Reshaping a minibinder against a fungal cytidine deaminase

The target is a cytidine deaminase from the Basidiomycota, a type of enzyme that converts cytidine to uridine. The site lies mostly along the helices and loops near the start of its sequence, together with some neighboring strands and loops.

The target sequence is: MAMFKLISGRFLPSYSILQLTRTMTSFTSRISPNERTSLINNAFEAKRGSYSPYSKFPVGAALLTADGTIIKGANIENASYGGTICAERTAIVKAVSEGNRSFVGLAVVTDVASAISPCGMCRQVIREFCALDMPVLLIPGDYPKQPDGEWDSKPGMTEGGVRETTLGDLLPDSFGPEHLDLPRK

The starting binder, with 64 residues and two helices facing the site, is: DEEDFRRMRTASYEFMDILKKYEDQLKEVDDDDDEGKEKIDEHFEESAEKWVKKNDDILKKFLQ

Predicted complex (target, then binder):
Amino acid sequence: MAMFKLISGRFLPSYSILQLTRTMTSFTSRISPNERTSLINNAFEAKRGSYSPYSKFPVGAALLTADGTIIKGANIENASYGGTICAERTAIVKAVSEGNRSFVGLAVVTDVASAISPCGMCRQVIREFCALDMPVLLIPGDYPKQPDGEWDSKPGMTEGGVRETTLGDLLPDSFGPEHLDLPRK
Amino acid sequence: DEEDFRRMRTASYEFMDILKKYEDQLKEVDDDDDEGKEKIDEHFEESAEKWVKKNDDILKKFLQ
């Protein structure tokens, strides 16, 4: 842990840098219950902006910044299918181009009555800007679901039928920007 | 409470950014450039002290 070695034993008035680093890390990937609700609601609102005439599969995404701002995105399809931009990517490129770099949560919703995971390309784009432990909320189109003993017994399922996962679980052992900084021989 | 949480979370990202900039600057200075390293250390300490001063009230709430 290179940063740990560089800052070990350093002090500021009233605080150890090591203690600050450990404490601050515990806050970087946490969202409040109100922020969870806001992410869900904004993901549904974002879905209304979908341009999906080819798939007829509208997707909404909501991205939460550290300061509580939410950026919405929806899938924007193209007649040349390779030109399609997913809802998650729409939200991220908008947020980043507007200067946001600190993301603490992502919510995604479709019309399907189950939680649908991001496509592989979107997972890699999310990986570029978002921490591996960032919560990702996968929202069923019929949210909120009532418990029925079936969906609510599945791993990762939370209130309303929302699957809560992390980017790291969605894209295990992934390549990221830090790998380009590793020493080369 | 929720505002305090958001302030701590924002402060956390600011602090991690200060650390990342410090690490990046150190990677670009020659190992034998003691004056350059000293300037980088001074900049980090100045940035960190400003950050602590800005956030002292919420740091006291959560670190005590």
């Amino acid at each position: 842990m290179a940063m740990f070695k560089l800052i070990s034993g350093r002090f500021l008035p009233s605080y150890s840098i090591l203690q600050l680093t450990r404490t601050m890390t515990s806050f970087t990937s946490r969202i409040s219950p109100n922020e969870r609700t806001s992410l869900i609601n904004n993901a549904f609102e974002a879905k209304r902006g979908s341009y999906s005439p080819y798939s007829k599969f509208p997707v909404g995404a909501a991205l939460l910044t550290a300061d509580g701002t939410i950026i919405k995105g929806a899938n924007i399809e193209n007649a040349s299918y390779g030109g399609t931009i997913c809802a998650e990517r729409t939200a991220i490129v908008k947020a980043v181009s507007e200067g946001n770099r600190s993301f603490v949560g992502l919510a995604v919703v479709t019309d399907v009555a189950s939680a649908i995971s991001p496509c592989g390309m979107c997972r890699q784009v999310i990986r570029e800007f978002c921490a591996l432990d960032m919560p990702v909320l996968l929202i069923p189109g019929d949210y909120p679901k009532q418990p029925d003993g079936e969906w609510d017994s599945k791993p990762g399922m939370t209130e309303g039928g929302v699957r809560e996962t992390t980017l790291g679980d969605l894209l295990p052992d992934s390549f990221g920007p830090e790998h380009l900084d590793l020493p080369r021989k | 409470d929720e505002e305090d949480f958001r302030r701590m979370r924002t402060a956390s990202y600011e602090f991690m950014d200060i650390l990342k900039k410090y690490e990046d600057q150190l990677k670009e200075v020659d190992d034998d450039d003691d004056e350059g390293k000293e300037k980088i250390d001074e900049h980090f300490e100045e940035s960190a002290e400003k950050w602590v001063k800005k956030n002292d009230d919420i740091l006291k709430k959560f670190l005590q």

All structures and binding outcomes here are predictions from modeled complexes, not measurements. Each variant is made from the running best, initially the starting design, and compared with it. Swaps are always in the binder.

Is it true that Asp56 to Leu leaves predicted binding unaffected? Yes, essentially. On the second helix, Asp56 hydrogen bonds to target Tyr15. Leucine cannot make that bond and rests against target Phe11 instead, as the pose shifts. The exchange of polar for greasy contact seems to come out even, and the starting design stays.

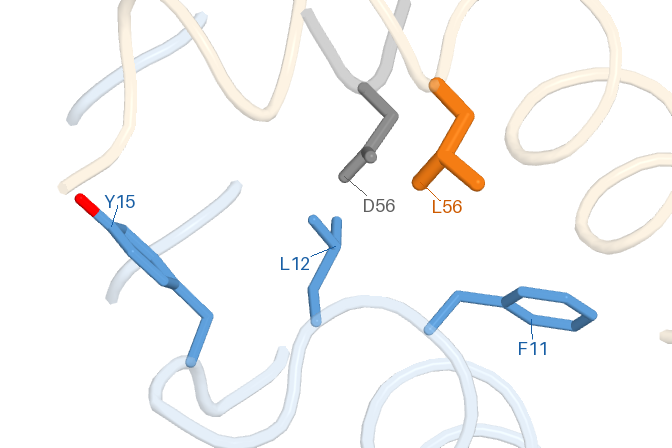
Asp56 to Leu, with the old side chain in gray, the new one in orange, and target Phe11, Leu12 and Tyr15 in blue. Here and below, any dashes link polar atoms that lie close in one sampled model; the discussion ignores those that don't recur across predictions.

With Phe62 to Tyr, does the binder become less sticky? No, it is predicted to become stickier. Both rings, in the binder's tail, lie against target Phe27. Elsewhere, binder Val52 and Leu63 pick up target Leu12 and Gln19, respectively. The added hydroxyl has no evident partner, so the benefit may be indirect. Tyr62 is carried forward.

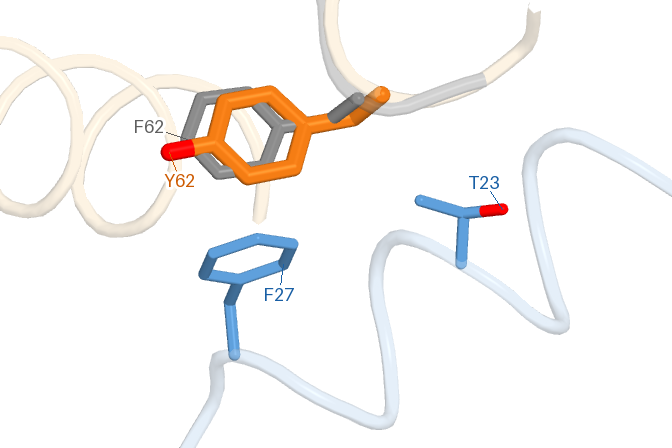
Phe62 to Tyr, beside target Thr23 and Phe27.

Does Tyr13 to Phe, together with Phe15 to Tyr, help or harm? It helps predicted binding. Both positions are on the first helix. Phe13 gives up a hydrogen bond to the backbone of target Ser29 but stays nestled among target Thr28, Ala66, Ser102 and Val104. Binder Tyr15 keeps target Leu20, Thr21 and Met24, loses Ile17, and adds a hydrogen bond to Thr21. The pose also shifts, and neither swap can take the credit alone. Both join the running best.

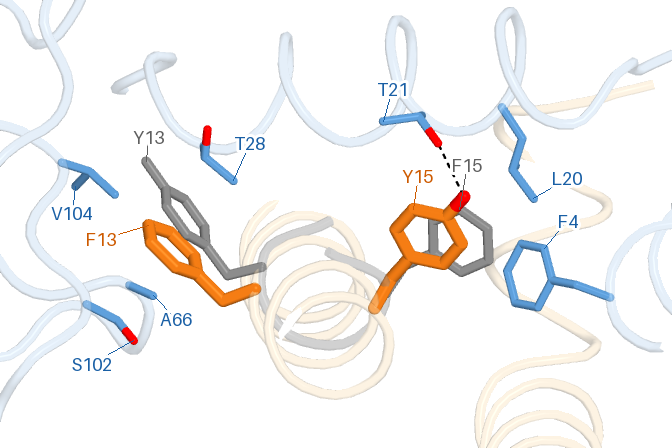
Tyr13 to Phe and Phe15 to Tyr, with target residues including Leu20, Thr21, Thr28, Ala66 and Val104.

Is the binder worse after Gln64 to Ala? No, it is predicted to bind about the same. This last residue of the chain only grazes target Ser14 and Tyr15, and alanine makes no lasting contact. There is apparently little to lose here, and the running best keeps Gln64.

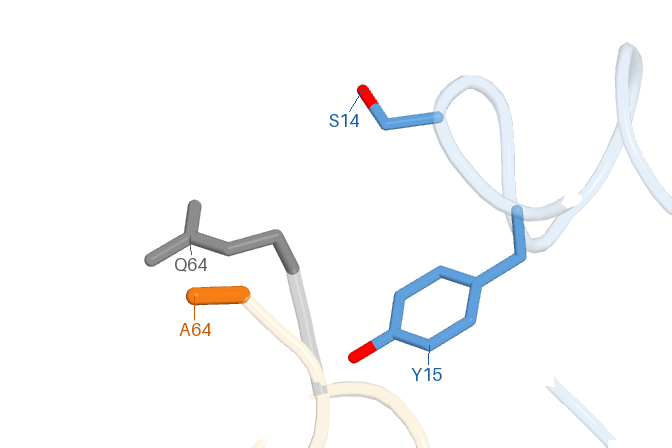
Gln64 to Ala, near target Ser14 and Tyr15.

Does pairing Phe5 to Tyr with Tyr15 to Phe weaken or strengthen binding? It weakens it in the model. On the first helix, Phe5 touches target Arg30 and Ile31, while Tyr5 touches Phe27 and Arg30 and hydrogen bonds to the Arg30 backbone. Returning binder position 15 to Phe removes its bond to target Thr21. That loss could matter, but two swaps and a shifted pose leave the cause open. Neither is kept.

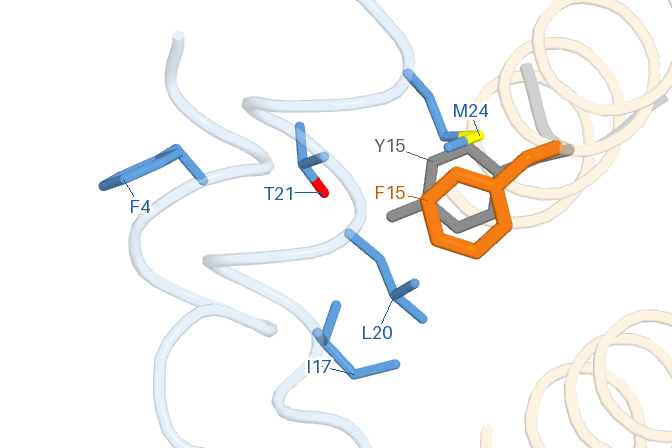
Tyr15 to Phe, with target Phe4, Ile17, Leu20, Thr21 and Met24.

Compared with the running best, does Val52 to Ile improve binding? No, predicted binding is on a par. Isoleucine preserves this second-helix contact with target Phe11 and, being a carbon larger, also reaches Ile7. Meanwhile, binder Ser12 loses its hydrogen bond to the backbone of target Met24. With no net gain, Val52 stays.

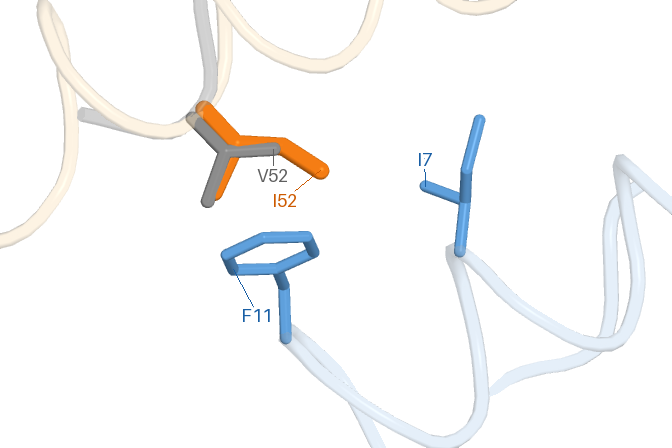
Val52 to Ile, next to target Ile7 and Phe11.

Is it true that Arg9 to Lys plus Leu19 to Ala leaves binding unaffected? No, predicted binding drops. From the first helix, Arg9 forms a salt bridge with target Glu35, hydrogen bonds to the backbones of Arg30 and Ala66, and leans on Ala66 and Val104. Lysine retains only the Arg30 bond and touches target Thr28. Ala19 loses a faint contact with target Thr21, and the pose shifts. Losing arginine's broad, hydrogen-bonding tip is the likelier cause, though it is not tested alone. Both swaps are dropped.

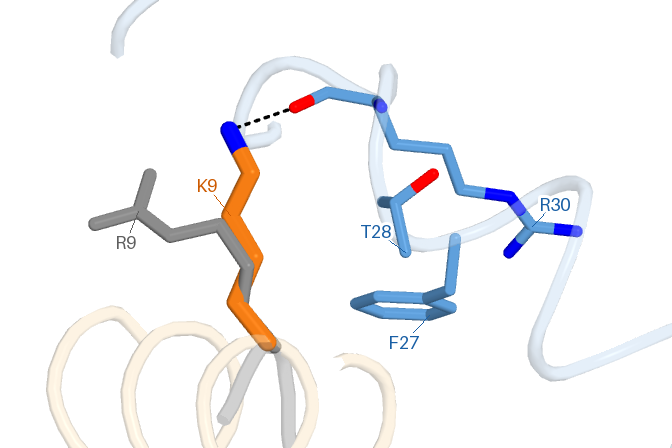
Arg9 to Lys, with the old binder laid onto the new pose beside target Phe27, Thr28 and Arg30.

With Glu49 to Asp, does the binder become less sticky? No, it is predicted to be equally sticky. Glu49, on the second helix, just brushes target Arg10, whereas the shorter aspartate forms a salt bridge with it. Surface charge pairs compete with water, which may be why this one adds so little. Glu49 remains.

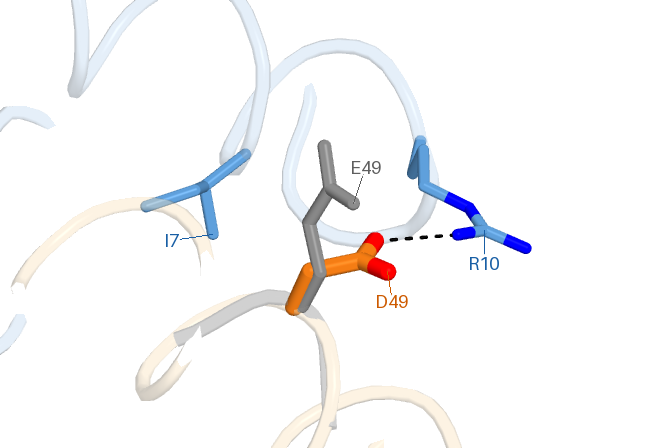
Glu49 to Asp, alongside target Ile7 and Arg10.

Does Phe13 to Ile help or harm? It harms predicted binding severely. Phenylalanine spans target Thr28, Ala66, Ser102 and Val104, while isoleucine reaches only Thr28. Being hydrophobic is evidently not enough: a short, branched side chain seems unable to cover the surface that a flat ring does. Phe13 stays.

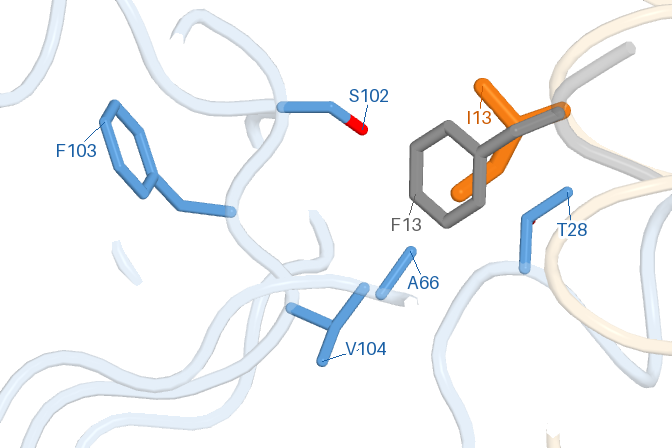
Phe13 to Ile, with target Thr28, Ala66, Ser102, Phe103 and Val104.

Is the binder worse after Ser12 to Met? Yes, it is predicted to bind worse. Ser12, on the first helix, sits against target Met24 and hydrogen bonds to its backbone. Methionine touches target Thr23 and Met24, but the pose shifts, binder Met8 leaves target Met24, and binder Tyr15 loses its hold on target Thr21. The extra bulk probably disturbs a close fit, and Ser12 is retained.

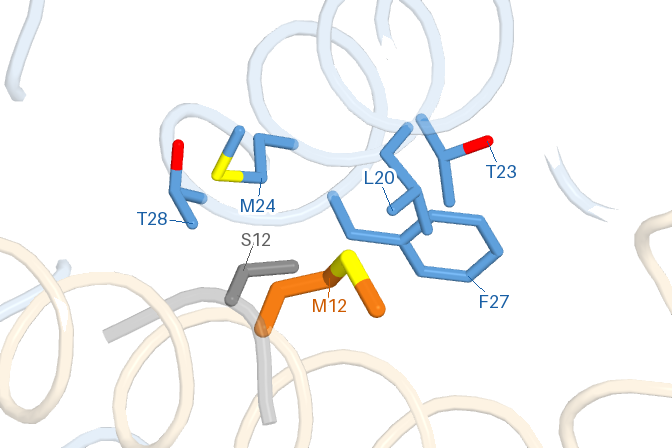
Ser12 to Met, among target Leu20, Thr23, Met24, Phe27 and Thr28.

Does Gln64 to Asp weaken or strengthen binding? Neither, as the prediction holds steady. Like alanine before it, aspartate gives up the glancing contact with target Ser14 and Tyr15 and finds no stable partner. The chain's tip appears to contribute little, and the running best is unchanged.

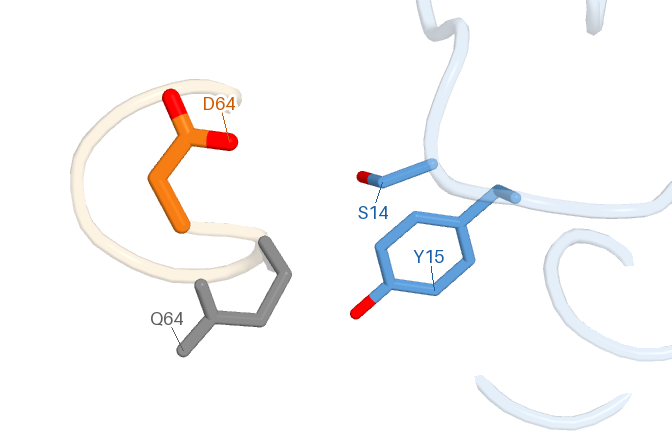
Gln64 to Asp, near target Ser14 and Tyr15.

Does Leu19 to Val improve on the running best? No, computed binding is comparable. Leucine only skims target Thr21, and the shorter valine has no persistent contact. Tolerance for trimming here fits the idea that Arg9 to Lys drove the earlier paired loss, although alanine is smaller still. Leu19 stays.

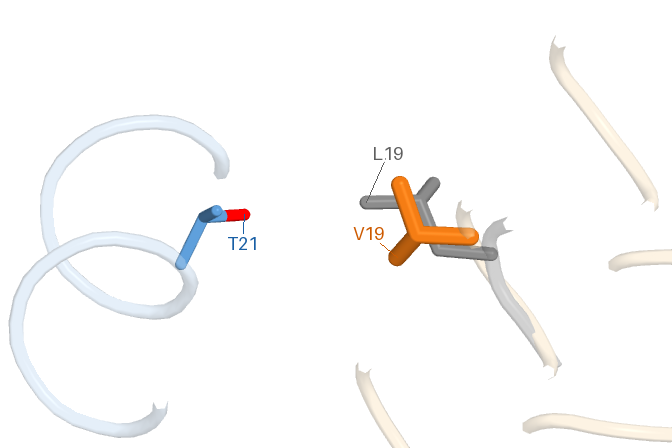
Leu19 to Val, beside target Thr21.

Is it true that Met16 to Leu leaves binding unaffected? No, predicted binding rises by a large margin. This first-helix side chain switches from target Thr21 to Met24, while binder Leu19 settles against Thr21. Binder Leu63 also moves from target Thr23 to Met24, and binder Ser12 loses its bond to the Met24 backbone. Leucine is less flexible than methionine and may fit more snugly into the hydrophobic cluster around target Met24, though these modest changes do not fully explain so large a gain. Leu16 joins the running best.

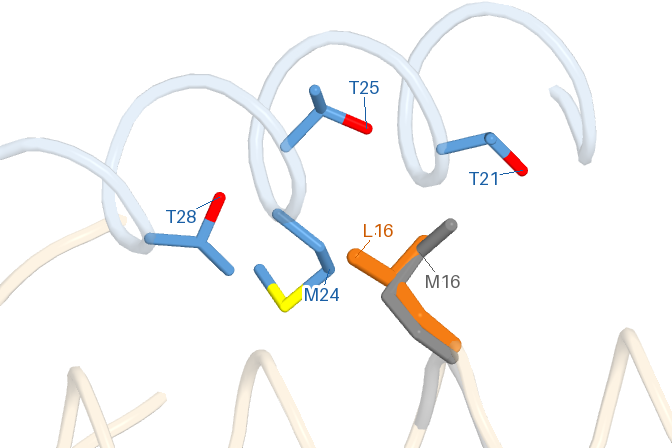
Met16 to Leu, with target Thr21, Met24, Thr25 and Thr28.

With Leu16 in place, does Val52 to Ile make the binder less sticky? No, it is just as sticky in the model. Either side chain rests on target Phe11, and no other contacts change. Valine seems to be large enough for the job, and it stays.

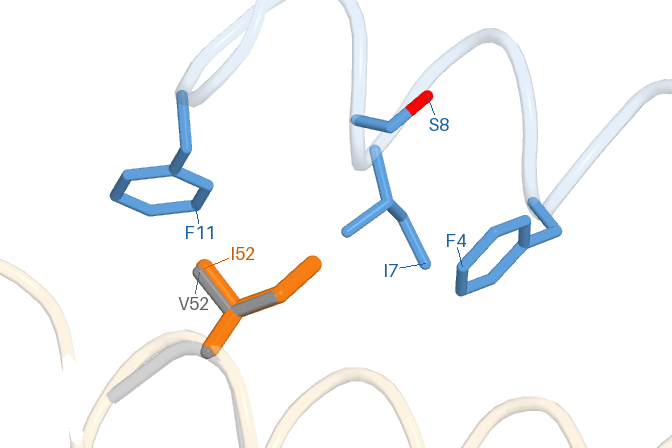
Val52 to Ile, with target Phe4, Ile7, Ser8 and Phe11.

Does Glu45 to Gln help or harm predicted binding? Neither, really. Glu45, on the second helix, lightly brushes target Phe4 and Lys5, and its neutral counterpart makes similarly faint contact with Leu6. The charge appears dispensable in this pose, but removing it gains nothing, so the swap is set aside.

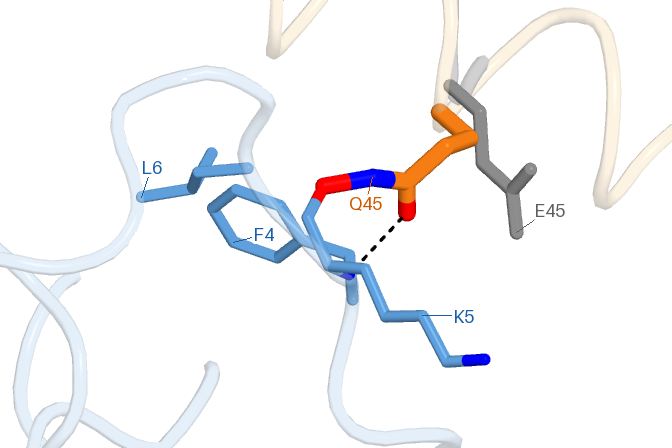
Glu45 to Gln, near target Phe4, Lys5 and Leu6.

Is the binder worse after Phe13 to Trp? Yes, its predicted binding is weaker. Tryptophan keeps target Thr28, Ala66, Ser102 and Val104 and even adds a hydrogen bond to the Thr28 backbone, so the contacts alone do not explain the decline. The double ring may be an awkward size for this pocket. Phe13 is retained.

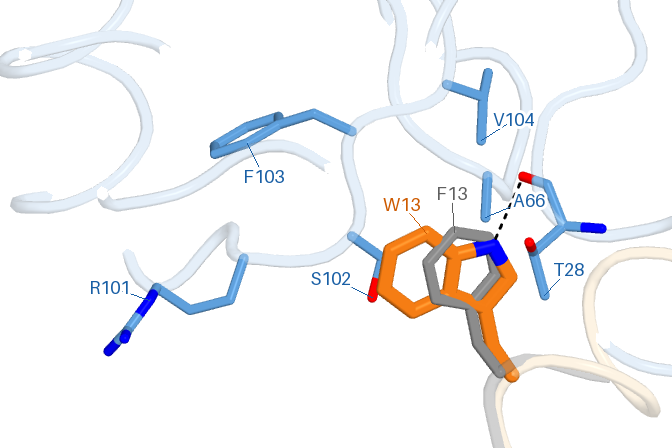
Phe13 to Trp, among target residues including Thr28, Ala66, Ser102 and Val104.

Does combining Glu45 to Gln with Val52 to Ile weaken or strengthen binding? Neither, since predicted binding stays level. Gln45 goes from glutamate's faint contacts to a hydrogen bond with the backbone of target Met3, and Ile52 reaches target Ile7 as well as Phe11. These swaps are as neutral together as apart, and neither is carried forward.

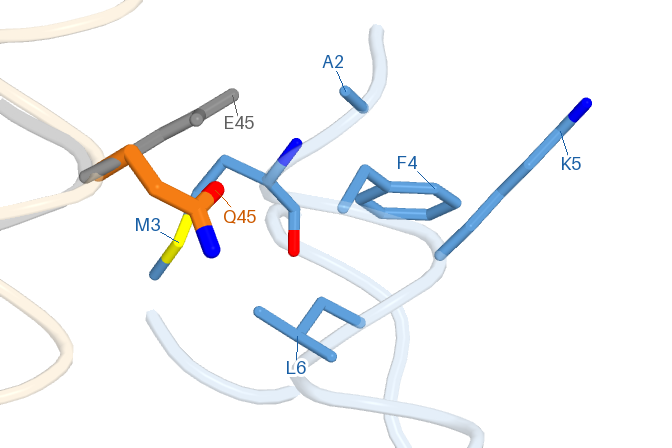
Glu45 to Gln, with target Ala2, Met3, Phe4, Lys5 and Leu6.

Compared with the running best, does Glu45 to Gln plus Lys53 to Asp improve binding? No, predicted binding declines. Gln45 merely grazes target Met3 and Leu6. Further along the second helix, Lys53 has no steady target partner, while Asp53 forms a salt bridge with target Arg10. Because Gln45 alone is neutral, the charge reversal is the likely cause, at least in this pairing. The new contacts do not show why, but it might upset charge interactions within the binder. Both swaps are dropped.

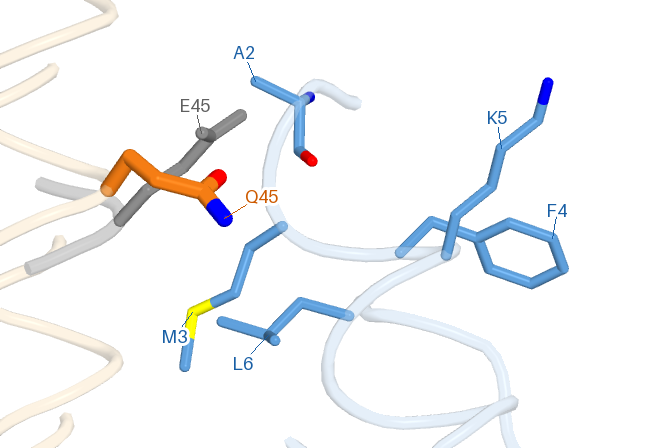
Glu45 to Gln, beside the target stretch from Ala2 to Leu6.

The best design overall carries Tyr13 to Phe, Phe15 to Tyr, Met16 to Leu and Phe62 to Tyr. It is predicted to bind far better than the starting design, and its interface is modeled with confidence.

Its sequence is: DEEDFRRMRTASFEYLDILKKYEDQLKEVDDDDDEGKEKIDEHFEESAEKWVKKNDDILKKYLQ

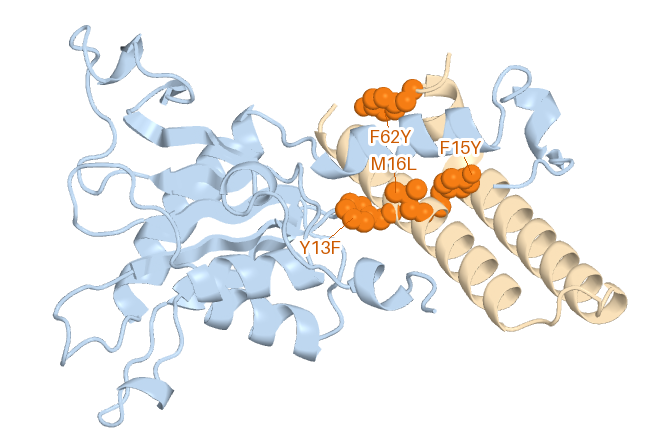
The whole final complex, with the target in pale blue, the binder in pale orange, and side chains that differ from the start as orange spheres.

So what does this target want from a binder? The predictions favor a closely fitted first helix. Binder position 13 does best with phenylalanine against target Thr28, Ala66, Ser102 and Val104. Position 16 prefers leucine to methionine, joining binder Met8, Tyr15, Trp51 and Leu63 around target Met24. Position 12 appears to need a small side chain more than it needs serine's hydrogen bond. Binder Arg9, reaching target Glu35 and nearby backbone, and binder Tyr15, bonding to target Thr21, also look worth keeping, though their evidence comes from paired swaps. In the tail, tyrosine is favored over phenylalanine at position 62, against target Phe27.

The predictions argue against isoleucine or tryptophan at binder position 13, methionine's bulk at 12, and probably lysine at 9 and aspartate at 53. The swaps tried at 45, 49, 52, 56 and 64 make little difference on their own, and new salt bridges to target Arg10 bring no evident reward. What the models favor most is side chains of well-matched size and shape around target Met24 and the pocket beside Thr28.